Client: The target is the coenzyme Q biosynthesis protein Coq4 from Nannocystis: MKWSEMRELSRMQREGRPLGDIAALKFAYLAGPKHTGNDRLHTLPAPCLEVDLAALRALPEGTVGRAFAHQLDRNNLEPLVISDEMKRRLADNPLALRYTTTHDLVHVLTGFPTTPAGEIGVFAFMIGQGFGSSSAMLWLSTVIYSLLMPLHIPGVWHNVRVGLRMAKEAEPMLEARLEDLLPVPLTEARRRLGVRPETVAAIAPGHESWLANRLLAKPPAKAMA

The starting minibinder is: SDLMLTLLARADVVLLRFAAVENGRDDEPFDEEDADEFVADSVAYAKRNGGIYNFAFNERIRV

This is the structural model for those sequences.
């Protein structure tokens, strides 16, 4: 890592830049500018997923978009957005834009929960499809995760395997026009994407991360300040 | 807790350093002062903004 990169991320954090901007740039540094996943996304009209939470809430029950809204509302989150400045800066790094803005929706489509075991499962899925940083990064993150949250170890390793299996079975998720699936029933969307019901059923729910999430999960400070 | 946020930020430092080596971008010595500043700024950001994205956990951490 160039220490200039770490200083820039630190400066953006001090300046209160949008969460999506910091996340996308951090991903771009982790993945590197020559990541082959960038070449796979040129078929999309735009890399960023942009959604209106009110519109998602209005979709019929059982649809992808309604499930996405429910997940965001349950976690007291807004859709992750990236500023126009950062979109221009990362124009040659569409994977950073796509990965960060679709992350929460990928949980809905894959069925991996927002628990620690679920998060590493999504990470394994993305790396297995060639959209994450690297296989070495997956194993490093899995080890770090295991050291920081040892009560989650059995579910973490199991869900890495399920995520890698799902990655082989499913269509390349970030290349798909996920925006068009929002009004589609979740079961049908999974069928089109090759997310098999038996693989979803194999997901270990893991320990709820609710204790860590409850201690850390409060309304965004901006909303309260 | 502040300790958990600090450990998560330290994990991100580890990942960022590994990524630099993996991509051949480790042309400067690692500076502990820059890493310490990044960790402090990450914790402060998370508390102020109500969350942060952590890549060791590949998730939005909420505060």
């Amino acid at each position: 890592m160039k220490w200039s990169e770490m200083r820039e991320l630190s400066r953006m954090q001090r300046e209160g830049r949008p969460l999506g901007d910091i996340a996308a740039l951090k991903f771009a540094y982790l993945a590197g500018p020559k990541h082959t996943g960038n070449d796979r996304l040129h078929t999309l009209p735009a890399p960023c997923l942009e959604v209106d939470l009110a519109a998602l809430r209005a979709l019929p029950e059982g649809t992808v978009g309604r499930a996405f809204a429910h997940q965001l509302d349950r976690n007291n989150l807004e859709p992750l957005v990236i500023s126009d400045e950062m979109k221009r800066r990362l124009a040659d790094n569409p994977l950073a834009l796509r990965y960060t803005t679709t992350h929460d929706l990928v949980h809905v489509l894959t069925g991996f929960p927002t628990t620690p075991a679920g998060e590493i499962g999504v990470f394994a899925f993305m790396i297995g499809q060639g959209f994450g940083s690297s296989s070495a990064m997956l194993w490093l993150s899995t080890v770090i995760y295991s050291l920081l949250m040892p009560l989650h170890i059995p579910g973490v390793w199991h869900n890495v395997r399920v995520g890698l299996r799902m990655a082989k079975e499913a269509e390349p998720m970030l290349e798909a026009r996920l925006e068009d699936l929002l009004p589609v029933p979740l079961t049908e969307a999974r069928r089109r994407l090759g997310v098999r019901p038996e693989t979803v059923a194999a997901i270990a729910p893991g320990h709820e991360s609710w204790l860590a999430n409850r201690l850390l999960a409060k309304p965004p400070a901006k909303a309260m300040a | 807790s502040d300790l958990m946020l600090t450990l998560l930020a330290r994990a991100d430092v580890v990942l960022l350093r590994f990524a630099a080596v993996e991509n051949g971008r480790d042309d400067e010595p690692f500076d502990e002062e820059d890493a310490d500043e990044f960790v402090a700024d990450s914790v402060a950001y998370a508390k102020r903004n109500g969350g942060i994205y952590n890549f060791a956990f590949n998730e939005r951490i909420r505060v």

Consultant: All structures and binding outcomes here are computed predictions, untested by experiment.

Client: The first step is p.Ala35Lys, in the binder's second helix. What happens?

Consultant: It ranks about level with the start, so alanine stays. Ala35 only grazes target Met6, and the longer lysine finds no steady partner.

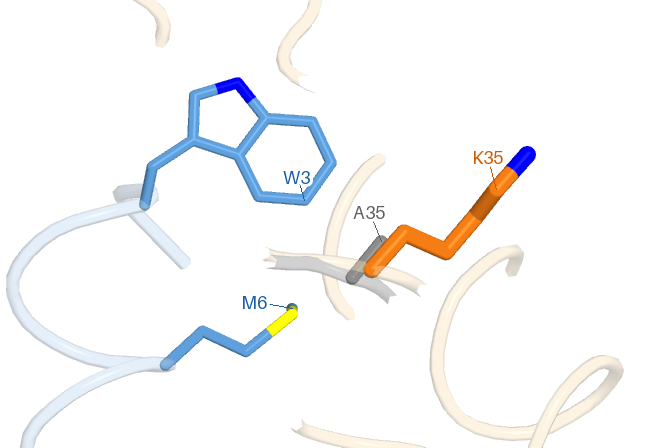
The p.Ala35Lys change, with the old side chain gray, the new one orange, and target Trp3 and Met6 blue. Here and below, any dashes link polar atoms that lie close in one sampled model; the text goes by what most predictions agree on, which may be fewer bonds.

Client: What about p.Phe18Trp, in the first helix?

Consultant: The modelled interface is about as good as before, and Phe18 stays. Either ring rests against target Ala136, Met137 and Leu140, so the larger one reaches nothing new.

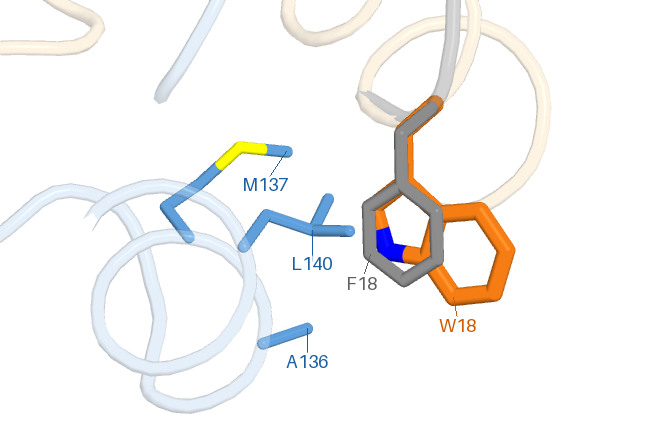
The p.Phe18Trp change beside target Ala136, Met137 and Leu140.

Client: And p.Ile52Val, in the first strand?

Consultant: The ranking holds, so Ile52 remains. Both side chains skim target Gln13 and Leu19, and valine also brushes Lys26. Such light contact probably makes one carbon unimportant.

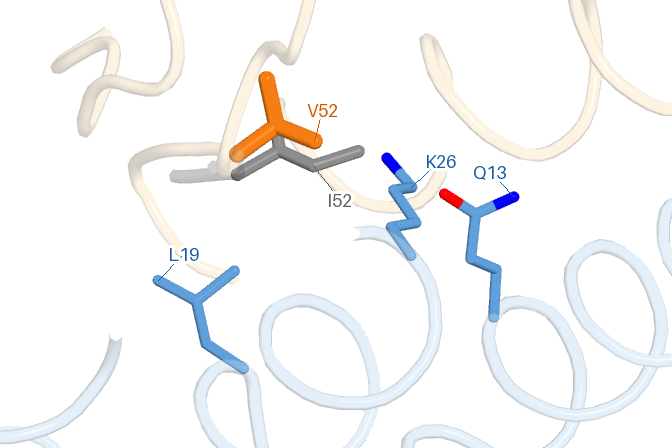
The p.Ile52Val change with target Gln13, Leu19 and Lys26.

Client: How does p.Arg25Asp, a charge reversal between the helices, fare?

Consultant: By the model, binding is about equally likely, and Arg25 stays. Arginine forms a salt bridge with target Glu5 and hydrogen bonds to the backbone of Lys2 and Tyr29, whereas aspartate hardly reaches target Met1 and Lys2. New packing of binder Phe30 against target Met6 may offset the loss.

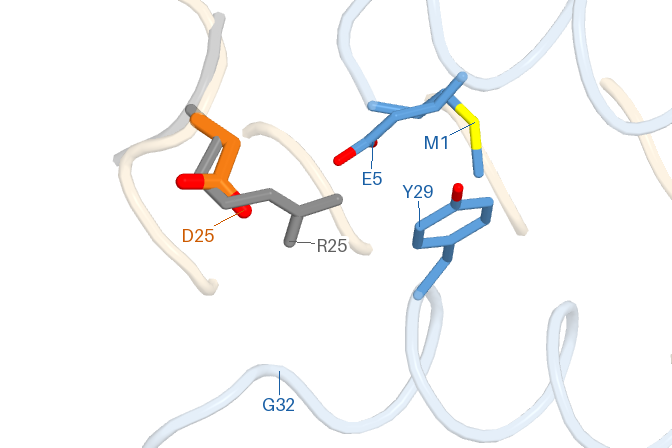
The p.Arg25Asp change near target Met1, Glu5, Tyr29 and Gly32.

Client: What does p.Asp34Val do in the second helix?

Consultant: The modelled interface improves, making this the best design so far. Aspartate lies against target Trp3 and Arg7, with a salt bridge to the latter. Valine gives up the bridge, keeps both packing contacts and adds target Met6, suggesting that this patch suits a nonpolar side chain. Elsewhere, binder Leu15 gains target Ser141 and Ile144, and a like-charge approach between binder Glu59 and target Glu119 disappears.

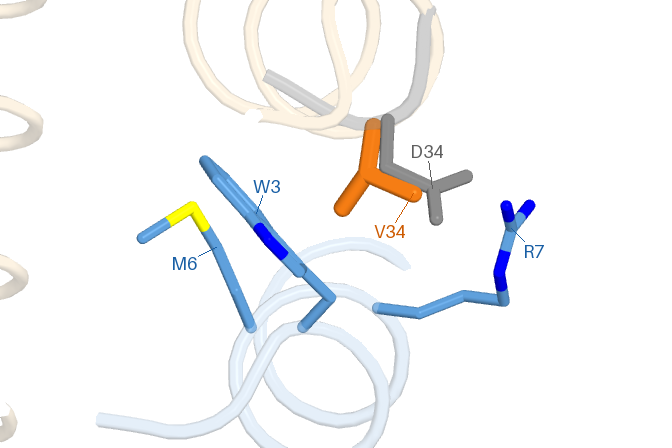
The p.Asp34Val change with target Trp3, Met6 and Arg7.

Client: And p.Phe57Asn, in the loop between the strands?

Consultant: It is predicted to stabilize the complex and is carried forward with Val34. Phenylalanine sits against target Ile144, Tyr145 and Leu148, while asparagine meets Phe123 instead. Binder Ala56 also loses a backbone hydrogen bond to target Ser141. A small polar residue may let the loop settle differently, but the contacts alone don't explain the gain.

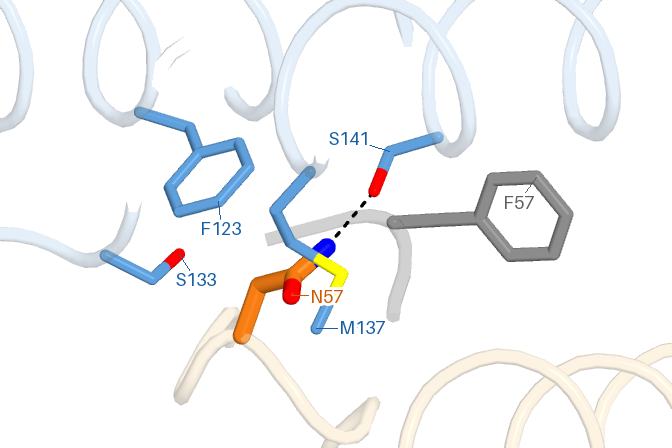
The p.Phe57Asn change, with the old binder overlaid on the new pose, near target Phe123, Ser133, Met137 and Ser141.

Client: What comes of p.Ser1Tyr, at the binder's amino terminus?

Consultant: It ranks far lower, so Ser1 stays. Neither residue holds a steady target contact. Elsewhere, binder Tyr45, Glu59 and Arg60 lose contacts with target Gly16, Glu119 and Glu78, respectively, while binder Asn57 gains a hydrogen bond to target Ser133. The effect may be indirect, and its size is unexplained.

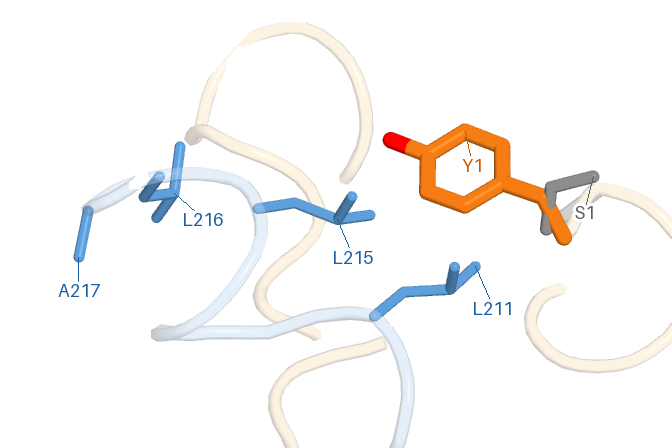
The p.Ser1Tyr change with target Leu211, Leu215, Leu216 and Ala217.

Client: The next step is p.Asp12Glu, in the first helix. How does it compare?

Consultant: This is expected to be a stronger binder and becomes the best design so far. Both acids form a salt bridge with target Lys26, and glutamate's extra carbon may allow a more comfortable geometry. Other contacts shift too: target Met137 trades binder Phe18 for Ala19, and binder Asn57 gains a hydrogen bond to target Ser133. The benefit need not all come from the bridge.

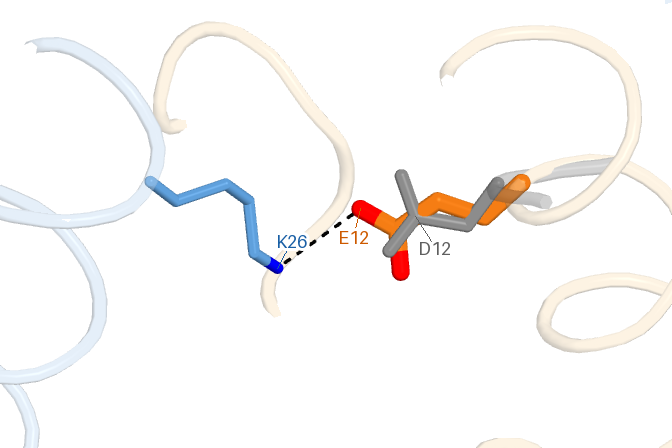
The p.Asp12Glu change beside target Lys26.

Client: What about p.Glu59Met, in the second strand?

Consultant: Predicted stability is essentially unchanged, and Glu59 stays. Both residues lie against target Glu119 and Phe123. Methionine replaces a hydrogen bond to target Tyr145 with packing against that ring and Ile120, apparently an even trade.

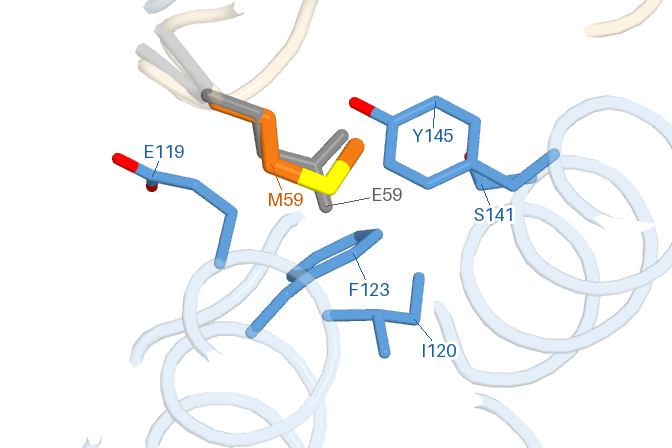
The p.Glu59Met change among target Glu119, Ile120, Phe123, Ser141 and Tyr145.

Client: And p.Leu16Phe, in the first helix?

Consultant: It ranks alongside the best design so far, which keeps Leu16. Phenylalanine preserves leucine's contacts with target Met1, Met6 and Leu30 and adds Lys26. Gains and losses along the helix may cancel: binder Leu8 picks up target Tyr145, for example, while binder Ala11 loses target Ile144.

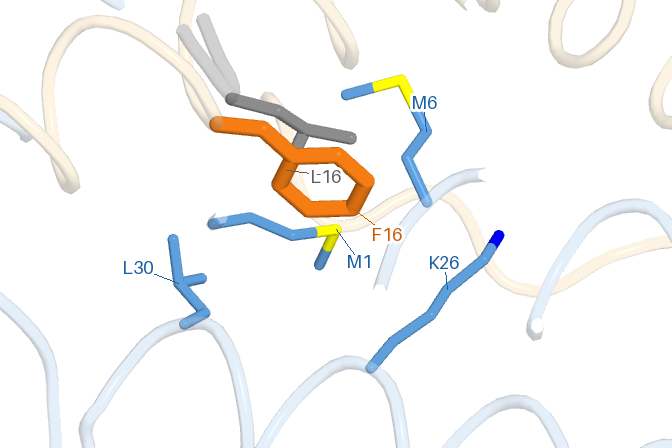
The p.Leu16Phe change with target Met1, Met6, Lys26 and Leu30.

Client: How does p.Met4Leu do, early in that helix?

Consultant: The modelled interface neither improves nor deteriorates appreciably, so Met4 remains. Methionine rests on target Leu148 and leucine only grazes it, which suggests this contact contributes little.

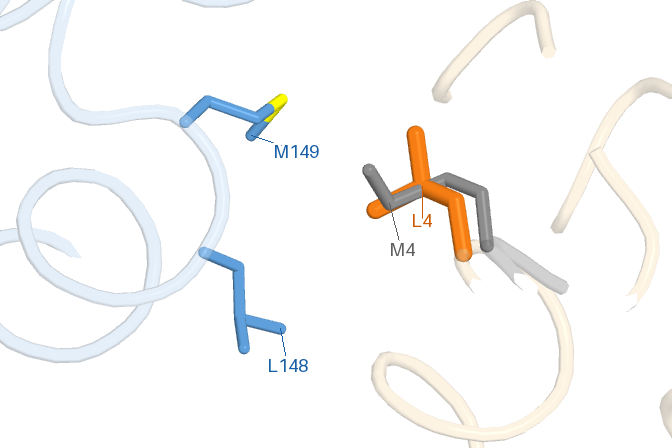
The p.Met4Leu change near target Leu148 and Met149.

Client: What about p.Asp2Ser, close by?

Consultant: Expected binding is much the same, and Asp2 stays. Neither side chain engages the target steadily. Binder Arg25 and Ile61 lose their packing against target Lys2 and Met149, respectively, at no evident cost.

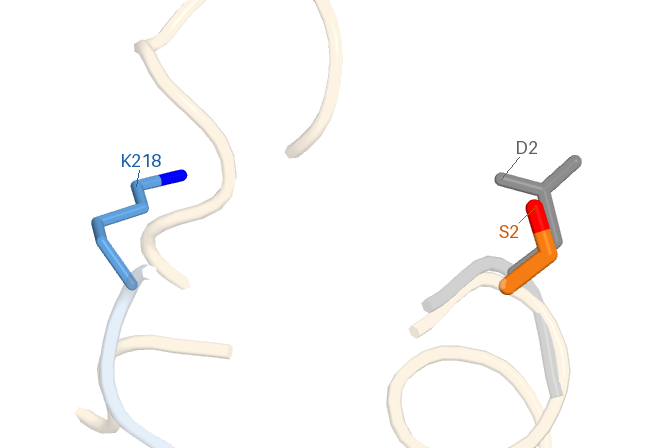
The p.Asp2Ser change with target Lys218.

Client: Back in the second helix, what does p.Val34Met do?

Consultant: The modelled interface deteriorates, so Val34 is kept. Methionine meets the same target residues, Trp3, Met6 and Arg7, so being nonpolar is evidently not enough. Its longer, flexible chain may disturb neighboring packing: among several gains and losses, binder Val13 loses contact with target Met6.

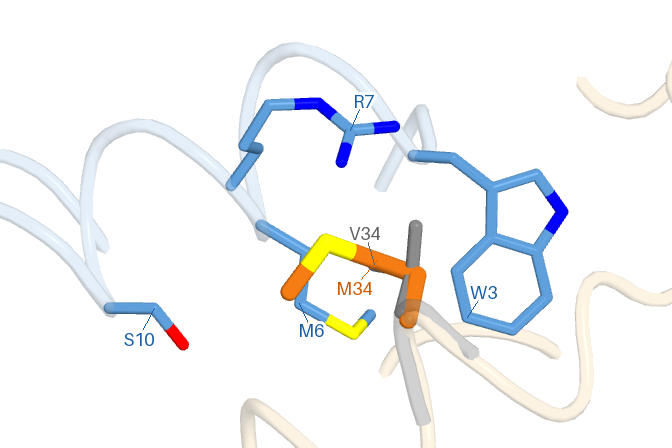
The p.Val34Met change beside target Trp3, Met6, Arg7 and Ser10.

Client: And p.Asn49Ile, in the loop after that helix?

Consultant: By the model, it is about as likely to bind, and Asn49 stays. Isoleucine settles against target Leu19, which asparagine merely brushes, and binder Asn57 and Asn58 gain contacts with target Tyr99. These additions bring no clear advantage.

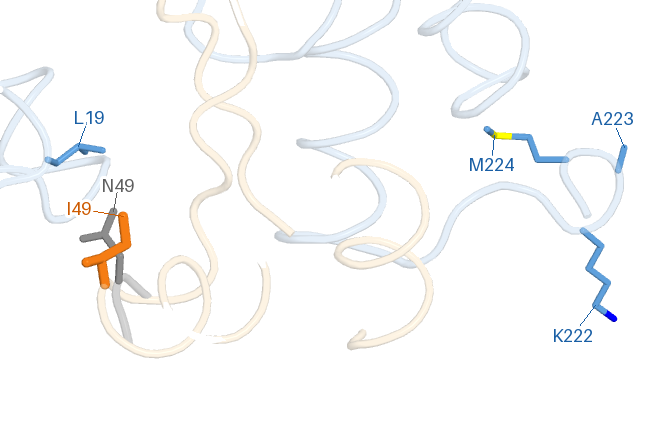
The p.Asn49Ile change with target Leu19, Lys222, Ala223 and Met224.

Client: How does p.Val34Leu fare in the second helix?

Consultant: It ranks about even with valine, which stays. Leucine keeps target Trp3 and Arg7 but loses Met6. Since methionine touches Met6 and ranks lower, that contact alone cannot explain valine's advantage over aspartate. A preference for branched, nonpolar side chains would fit all four residues tried here.

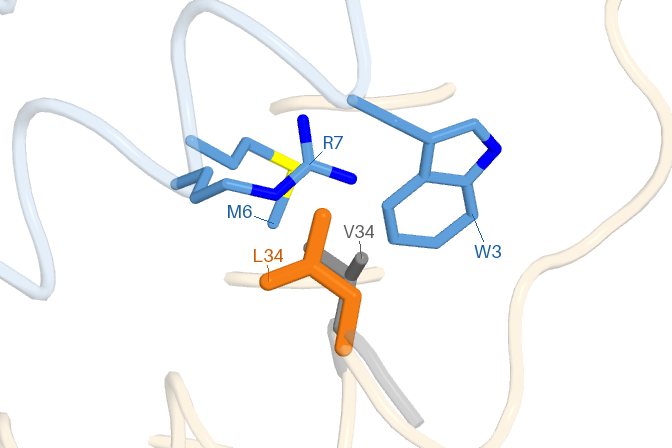
The p.Val34Leu change beside target Trp3, Met6 and Arg7.

Client: Which design is best overall?

Consultant: The one combining p.Asp12Glu, p.Asp34Val and p.Phe57Asn, which ranks far higher than the start and has a confidently predicted interface: SDLMLTLLARAEVVLLRFAAVENGRDDEPFDEEVADEFVADSVAYAKRNGGIYNFANNERIRV

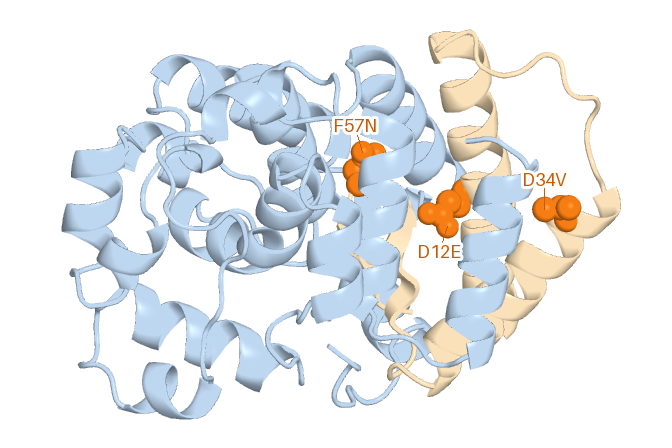
The whole final complex, with the target pale blue, the binder pale orange, and side chains that differ from the start as orange spheres.

Client: What does this target want from a binder?

Consultant: The predictions favor a branched, nonpolar residue at binder position 34, valine or leucine, against target Trp3 and Arg7. They prefer glutamate to aspartate at 12, facing target Lys26, and asparagine to phenylalanine at 57, near target Phe123 and Ser133.

The modelled interface also rests on hydrophobic packing: binder Leu15 and Phe18 around target Leu140, and binder Val13, Leu16 and Phe38 around target Met6. Binder Tyr45 lies against target Gln13, Leu19 and Ile22. Opposite charges pair binder Glu37 and Asp41 with target Arg14, and binder Arg60 with target Asp104. Most of these positions are never varied, so their needs are inferred from contacts alone.

Larger aromatic side chains at binder positions 16 and 18, or more hydrophobic ones at 49 and 59, offer no predicted gain. The predictions favor avoiding aspartate or methionine at 34 and, especially, tyrosine at 1.